# Shaping a minibinder against Rrp4

The target is exosome complex component Rrp4 from Thermofilum pendens: MRGGAVTIHVKDRQIVAPGEFVGEQGRFRVEGQVFRVGRKYYSKVLGVVTVDEENRVVKVIPLKGKYFPVEGHIVVGKVVDIGFTSWEVDINSPYVAVLPVSEVTSRPVTISRNELSRILDVGDLILAKIVSFDLSKDPVLTIKESRLGKIPRGTLVEIPPQKVPRVIGRRGSMVSMIEDLLGVKLIVGQNGRIVVVGDDPQRVEIAVLAVRKIEAEAHTTGLTDRIKQFIEERLRS

The starting binder has 63 residues: SKELQKKLRELVKRAKELAKANKKKFGERIESGLMALNGPYIKMAIKQLEAYVKELEAELAAQ

Structure prediction before any mutation:
Amino acid sequence: MRGGAVTIHVKDRQIVAPGEFVGEQGRFRVEGQVFRVGRKYYSKVLGVVTVDEENRVVKVIPLKGKYFPVEGHIVVGKVVDIGFTSWEVDINSPYVAVLPVSEVTSRPVTISRNELSRILDVGDLILAKIVSFDLSKDPVLTIKESRLGKIPRGTLVEIPPQKVPRVIGRRGSMVSMIEDLLGVKLIVGQNGRIVVVGDDPQRVEIAVLAVRKIEAEAHTTGLTDRIKQFIEERLRS
Amino acid sequence: SKELQKKLRELVKRAKELAKANKKKFGERIESGLMALNGPYIKMAIKQLEAYVKELEAELAAQ
């Protein structure tokens, strides 16, 4: 027995800090968001542990998915504060984004909180593009492209960001199908936020359920046909 | 960098204090692994911990 032995096992559902010791190479496989130094495994992230005792696997996954900003991504943001020359925007991320007034309009404007609030106010949803981000500075947004800007009132659905590509589908085929069958608009952020806009509450609800079904079945084949059938069945009832 | 490592250590210490006050286990086995985090991961860890600290502070304030 080693003198001064330290417990090297983590417990199921334990929250682990970045750099926290998770275990050693041995009886359990250590998987997920970990890095290894010698025989020891450490968490890469603020994460949660899962322990599968039957299969002898310890896995670290990120604690509840926050969006990590990527330059060029189109995101759904919520205005949370108004400065003199910019807005602060929540983008479903640990990073709060900045939207400068120069990225909203090219014309001269009076710089004041009152004037900025008339353009975008706290609580407004926007479709925006991340034009710059590095790890030392907050993400910078723009809405100066034709399809970007203030989002109409609609129903917000949040899914894990990594599942957004399945909601869009190849060349937009999935999102277009949902919009066409239901007569709704889906405004899709790569940060996992989707706004469903439509006049018929029943059809909006079916769209939300379709997005939830895509989220639940994202790893399966034949999904497009099943979503189509799901929507068509709900429209008959 | 030394400045980022210092900030990370301070945030871990703060999060441990707040977790304990909220009767949660956190950060009990932070040893040499904290030193092994590289540039992109250390900055990400700082941002994650800043958000977590705010959540823990809000939880404590609501009691």
């Amino acid at each position: 027995m080693r003198g001064g032995a330290v417990t090297i096992h983590v417990k199921d559902r334990q929250i682990v800090a970045p750099g926290e010791f998770v275990g050693e190479q041995g009886r359990f496989r250590v998987e997920g968001q970990v890095f290894r130094v010698g025989r020891k495994y450490y968490s890469k992230v603020l994460g949660v542990v899962t322990v599968d005792e039957e299969n002898r696997v310890v896995k670290v996954i990120p604690l509840k998915g926050k969006y990590f900003p990527v330059e060029g991504h189109i995101v759904v943001g919520k205005v949370v504060d108004i400065g003199f020359t910019s807005w602060e925007v929540d983008i479903n991320s640990p990073y709060v984004a900045v939207l400068p007034v120069s990225e909203v309009t090219s014309r001269p404007v009076t710089i004041s909180r009152n004037e900025l609030s008339r353009i975008l106010d706290v609580g407004d949803l926007i479709l925006a593009k991340i034009v710059s981000f590095d790890l030392s500075k907050d993400p910078v947004l723009t809405i100066k492209e034709s399809r970007l800007g203030k989002i109409p009132r609609g129903t917000l659905v949040e899914i894990p960001p990594q599942k957004v590509p399945r909601v869009i589908g190849r060349r937009g085929s999935m999102v277009s199908m949902i919009e066409d069958l239901l007569g709704v608009k889906l405004i899709v952020g790569q940060n996992g936020r989707i706004v469903v806009v439509g006049d018929d509450p029943q059809r909006v609800e079916i769209a939300v359920l379709a997005v939830r079904k895509i989220e639940a079945e994202a790893h399966t084949t034949g999904l497009t046909d099943r979503i189509k059938q799901f929507i068509e069945e709900r429209l008959r009832s | 960098s030394k400045e980022l490592q210092k900030k990370l250590r301070e945030l871990v210490k703060r999060a441990k204090e707040l977790a304990k006050a909220n009767k949660k286990k956190f950060g009990e086995r932070i040893e040499s692994g904290l030193m092994a985090l590289n540039g992109p991961y250390i900055k990400m860890a700082i941002k994650q911990l800043e958000a977590y600290v705010k959540e823990l502070e809000a939880e404590l304030a609501a009691q």

The binder's two helices are joined by a long loop, which runs along target residues Ile15 to Phe21 and reaches target Phe35. The second helix covers a largely nonpolar target surface that includes Pro18, Val45, Leu46, Phe68 and Tyr95.

All structures and binding outcomes here come from computation, not measurement. Each candidate is built from and compared with the reference, meaning the best design so far. Mutations are always in the binder.

## The second helix and the loop

Binder Tyr41 rests on target Lys44, and Met44 on target Phe68. Binder Gln48 touches target Val45 and Leu46, hydrogen-bonding to the latter's backbone. Is combining Tyr41 to Trp, Met44 to Phe and Gln48 to Glu neutral as far as binding goes?

Prediction: No, it's detrimental. The candidate cannot be placed reliably on the target, so no contacts explain the loss.

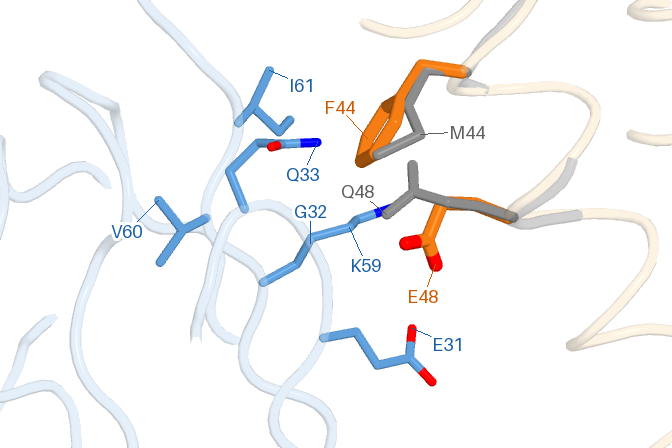
Gln48 to Glu and Met44 to Phe near target Gln33, Lys59 and Ile61, with the old binder overlaid on the new pose, old side chains gray, new ones orange and target residues blue. Only one of the repeated predictions is pictured each time, with dashes for its possible hydrogen bonds; the discussion ignores those that don't recur across predictions.

Binder Glu28 has a backbone hydrogen bond with target Glu20. Suppose Glu28 to Ser is introduced with Tyr41 to Phe and Met44 to Leu, at the positions facing target Lys44 and Phe68. What happens to binding?

Prediction: It probably weakens. The binding geometry is uncertain, and no single mutation can be blamed.

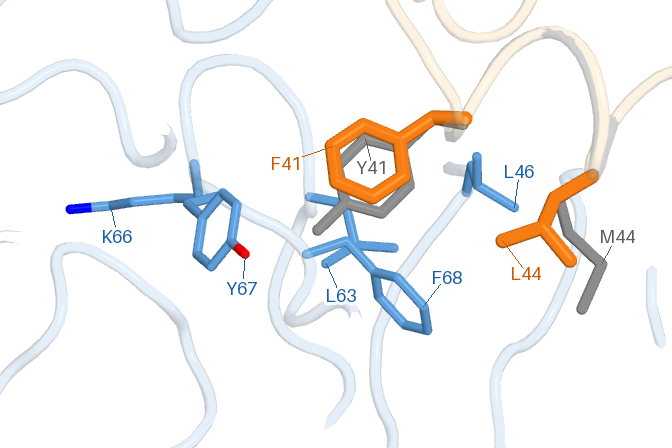
Tyr41 to Phe and Met44 to Leu in overlay, near target Leu46, Leu63 and Phe68.

Binder Phe26 lies against target Ile15, Ala17 and Leu46, while binder Ala45 meets target Pro18. Is a candidate with Phe26 to Trp and Ala45 to Met affinity-enhancing, affinity-reducing or neutral?

Prediction: Affinity-reducing. Both side chains grow and may crowd snug sites, though there is no dependable pose to confirm this.

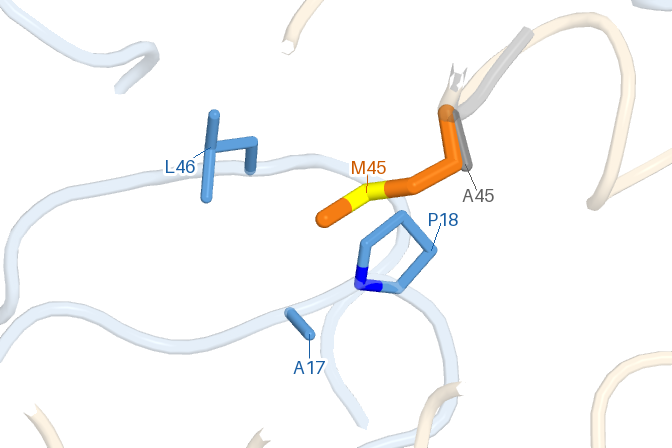
Ala45 to Met in overlay, near target Ala17, Pro18 and Leu46.

Does pairing just Glu28 to Ser and Met44 to Leu, at the contacts with target Glu20 and Phe68, reduce binding?

Prediction: Yes, it reduces it, and the placement is again unresolved. This pair is unfavorable even with binder Tyr41 intact, and the starting design remains the reference.

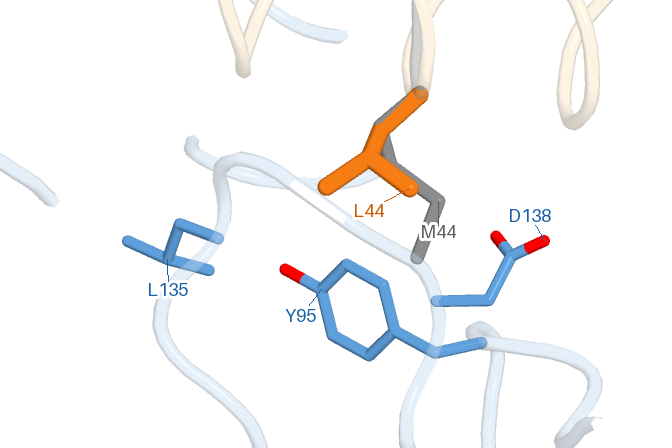
Met44 to Leu in overlay, near target Tyr95, Leu135 and Asp138.

In the binder's loop, Ile30 touches target Ala17 and Glu20, while on its helix Tyr41 touches target Lys44. Is Ile30 to Lys with Tyr41 to Trp a neutral change?

Prediction: No, it's beneficial, and this candidate becomes the reference. Trp41 keeps target Lys44 and reaches target Phe68 and Leu135, whereas Lys30 only grazes target Gly19 to Phe21. Binder Lys25 and Gly27 now pair with the backbone of target Ile15, and binder Val12 meets target Ala17. Binder Arg29 loses its backbone bond to target Phe21. The broader indole ring and the resettled loop could both contribute.

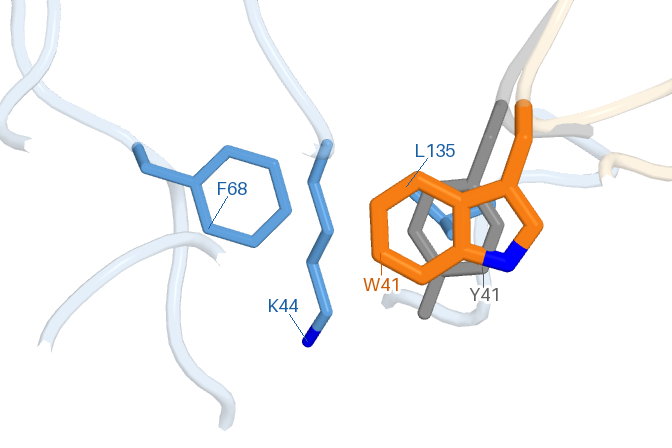
Tyr41 to Trp in overlay, with target Lys44, Phe68 and Leu135.

## The strand edge and the aromatic patch

Binder Gly27 now hydrogen-bonds to target Ile15, backbone to backbone. Suppose Gly27 to Lys is introduced. What happens to binding?

Prediction: It probably weakens slightly, so glycine stays. Lys27 keeps that bond, lies along target Val10, Gln14, Val16 and Glu20, and bonds to the backbone of target Phe21. However, binder Arg29 loses its contacts with target His9, Glu20 and Phe21. The lysine may mostly displace a useful neighbor.

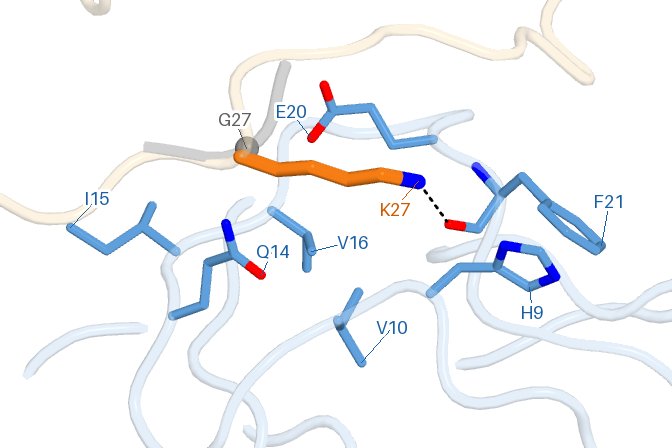
Gly27 to Lys among target Val10, Gln14, Ile15, Val16, Glu20 and Phe21.

In the reference, Glu28 only brushes target Glu20, Ala36 touches target Phe35, and Met44 lies on target Phe68 and Tyr95. How would you classify Glu28 to Ser, Ala36 to Ser and Met44 to Phe together: affinity-enhancing, affinity-reducing or neutral?

Prediction: Affinity-enhancing, and all three enter the reference. The serines keep their predecessors' contacts, while Phe44 spreads across target Val45, Phe68, Pro94 and Tyr95. Binder Trp41 also gains target Val45. A flat ring plausibly suits this aromatic, nonpolar patch, but its effect is not isolated. Phe44 and Ser28 both appear in earlier losing candidates, so context seems to matter.

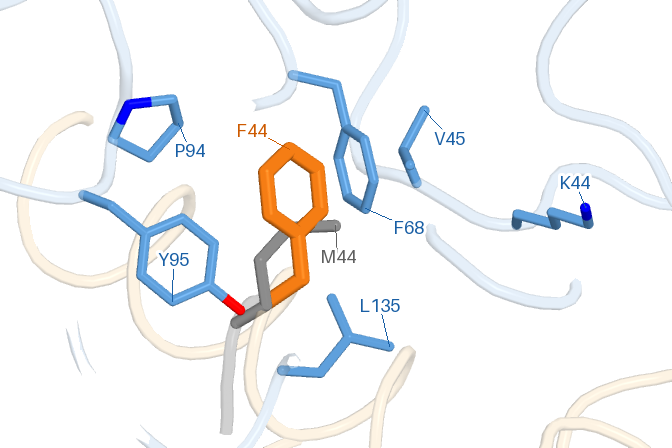
Met44 to Phe with target Val45, Phe68, Pro94 and Tyr95.

Binder Phe44 now covers that patch, and binder Gly27 and Ser32 pair with the backbones of target Ile15 and Gly19, respectively. Does combining Gly27 to Leu, Ser32 to Ile and Phe44 to Glu reduce binding?

Prediction: Yes, greatly, and no trustworthy pose emerges. Burying a carboxylate on a nonpolar patch is likely costly, and bulkier loop residues may disturb backbone pairing, but these causes cannot be separated.

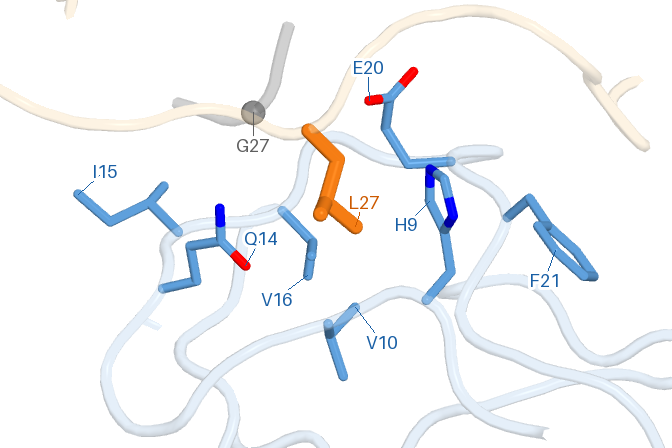
Gly27 to Leu near target Gln14, Ile15, Val16 and Glu20.

## Polar contacts along the second helix

Binder Met35 has no lasting contact with the target. Binder Gln48 touches target Leu46 and Pro94 and hydrogen-bonds to the Leu46 backbone. Is Met35 to Lys with Gln48 to Glu neutral for binding?

Prediction: Yes, roughly neutral, and the reference is unchanged. Lys35 also finds no steady partner, while Glu48 keeps the hydrogen bond but loses the packing. Elsewhere, binder Lys16 gains a salt bridge with target Glu20, and binder Ser32 loses its bond to target Gly19. The gains and losses may cancel.

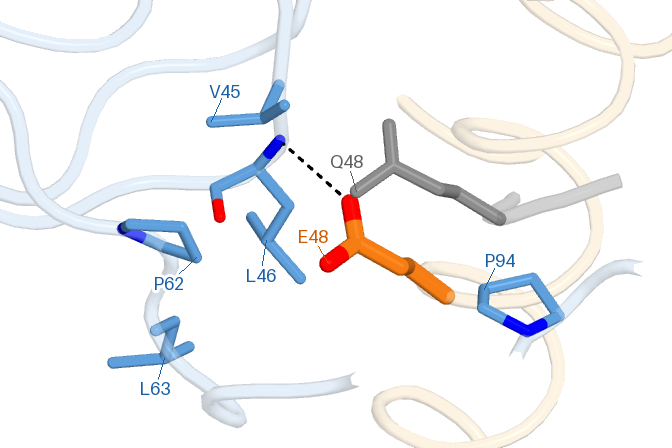
Gln48 to Glu near target Val45, Leu46 and Pro94.

Suppose Gln48 to Glu is introduced alone, at the same contact with target Leu46 and Pro94. What happens to binding?

Prediction: It probably weakens. Glu48 retains the hydrogen bond and touches target Val45 and Leu46, but not Pro94. Binder Leu8 and Phe26 come away from target Pro18 and Leu46, respectively. A neutral amide, able to donate and accept hydrogen bonds, likely suits this site better than a charge. The comparison suggests that Lys35 offsets the cost in the previous candidate, though no direct contact shows how.

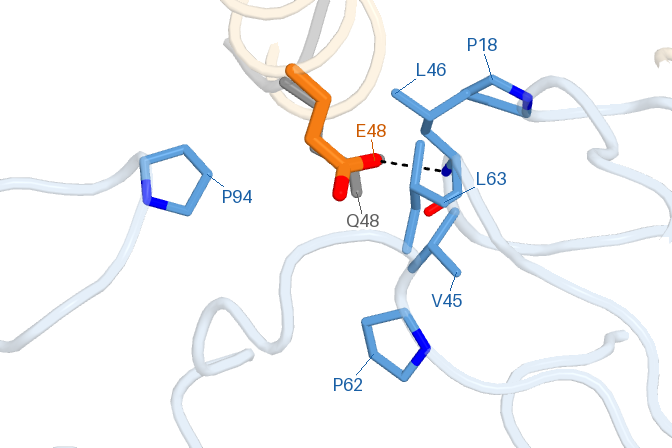
Gln48 to Glu with target Pro18, Val45, Leu46 and Pro94.

Farther along the helix, binder Glu55 forms a salt bridge with target Lys64. Does Glu55 to Asp count as affinity-enhancing, affinity-reducing or neutral?

Prediction: Affinity-enhancing, so Asp55 joins the reference. The salt bridge persists, and binder Gln48 and Tyr52 now also press against target Lys64. The shorter acid may draw the lysine closer to the helix.

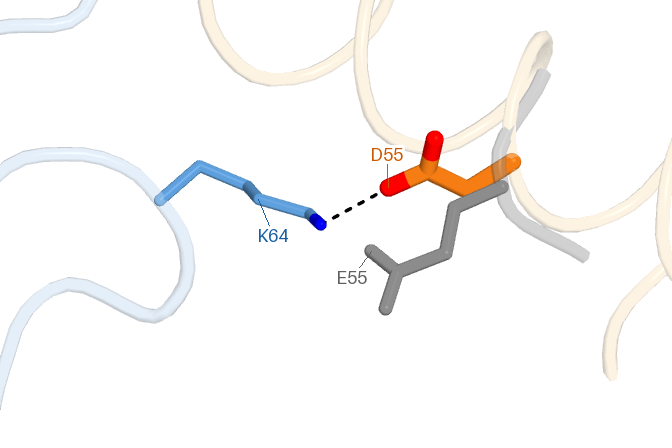
Glu55 to Asp with target Lys64.

## The loop and the start of the second helix

Binder Glu31 touches target Ala17 and Gly19 and sits near the like charge of target Glu20. Does Glu31 to Tyr reduce binding?

Prediction: Yes, sharply. Tyr31 contacts target Pro18, Gly19 and Glu20 and bonds to the Pro18 backbone. Yet binder Leu8, Val12 and Phe26 lose their respective contacts with target Pro18, Ala17 and Leu46. The ring may wedge this nonpolar cluster apart, outweighing any relief from charge repulsion.

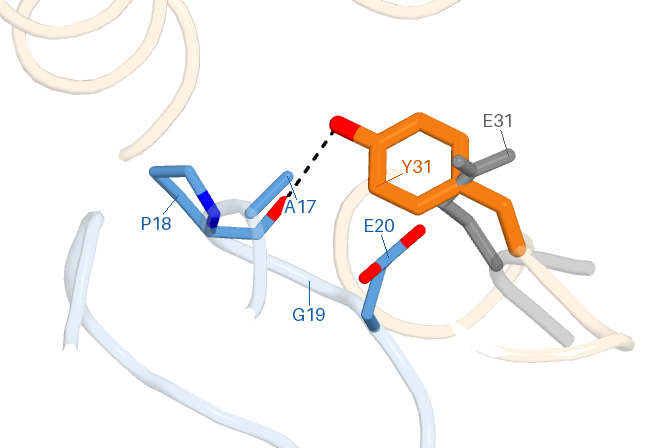
Glu31 to Tyr with target Ala17, Pro18, Gly19 and Glu20.

Binder Ser36 rests on target Phe35. Binder Lys47 lies across target Pro94 and Tyr95 and forms a salt bridge with target Asp138. Is Ser36 to Ile with Lys47 to Leu a neutral change?

Prediction: No, it's strongly detrimental. Ile36 adds target Tyr42, but Leu47 retains only target Pro94. The binder shifts, and its Leu8 and Val12 leave target Pro18 and Ala17. The lost salt bridge, the extra bulk at position 36, or both could be responsible.

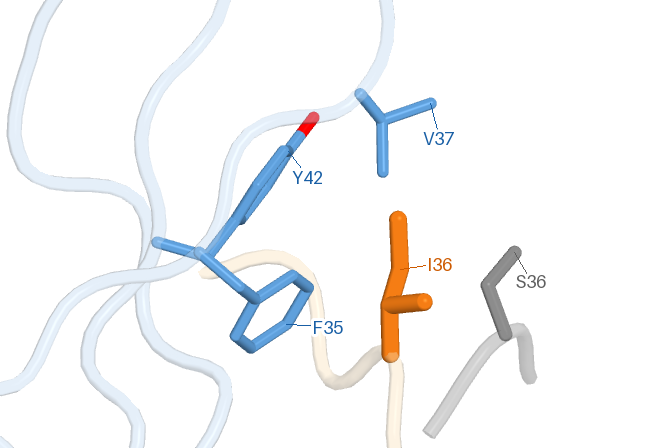
Ser36 to Ile in overlay, with target Phe35, Val37 and Tyr42.

Binder Arg29 touches target His9 and Glu20, Glu31 touches target Ala17 and Gly19, and Trp41 spans target Gln33, Lys44, Val45 and Phe68. Suppose Arg29 to Leu, Glu31 to Ile and Trp41 to Ile are introduced. What happens to binding?

Prediction: It probably weakens a great deal. Leu29 makes a backbone hydrogen bond with target Glu20, Ile31 meets target Gly19 and Glu20, and Ile41 reaches only target Lys44. Binder Ser32 also loses its pairing with target Gly19. Reduced coverage at position 41 and a disturbed loop are both plausible causes.

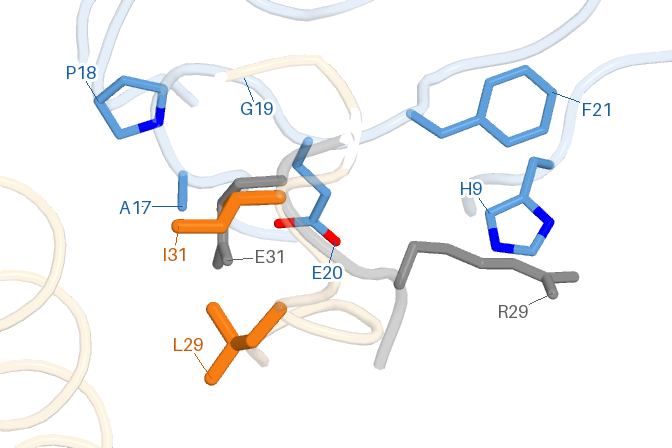
Glu31 to Ile and Arg29 to Leu near target His9, Ala17, Gly19 and Glu20.

## The whole interface

The best design overall is the reference that gains Asp55: SKELQKKLRELVKRAKELAKANKKKFGSRKESGLMSLNGPWIKFAIKQLEAYVKDLEAELAAQ

It carries Glu28 to Ser, Ile30 to Lys, Ala36 to Ser, Tyr41 to Trp, Met44 to Phe and Glu55 to Asp. It is predicted to bind far better than the starting design, with moderate confidence in the modelled interface.

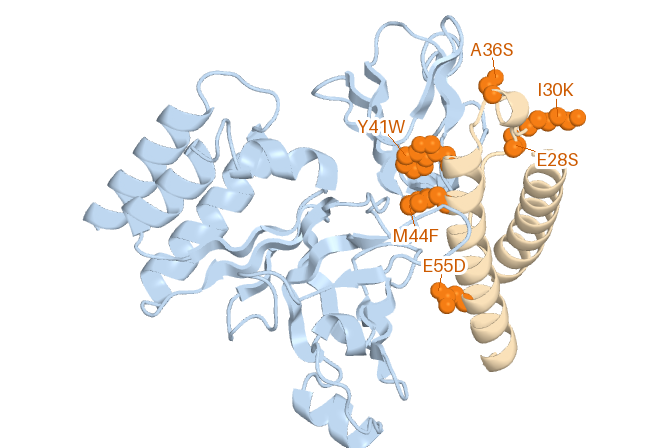
The final complex, with the target pale blue, the binder pale orange and side chains that differ from the start as orange spheres.

On the binder's second helix, the predictions favor large aromatics at positions 41 and 44, over target Val45 and Phe68, although each succeeds here only alongside other mutations. They also favor a neutral amide at 48 for the target Leu46 backbone, a short acid at 55 for target Lys64, and probably lysine at 47 for target Asp138.

The favored loop pairs its backbone with target Ile15 and Gly19 and keeps Gly27 and Glu31. Nonpolar binder residues Leu8, Val12, Phe26, Ala45, Leu49 and Tyr52 cover target Ala17, Pro18 and Leu46.

The predictions argue against tyrosine at binder position 31 and an uncompensated acid at 48. Less certainly, because the mutations come in groups, they disfavor leucine or glutamate at 44 and large side chains in place of Ser36 or Ala45. New local contacts tend not to pay when they disturb the packing around target Ala17, Pro18 and Leu46.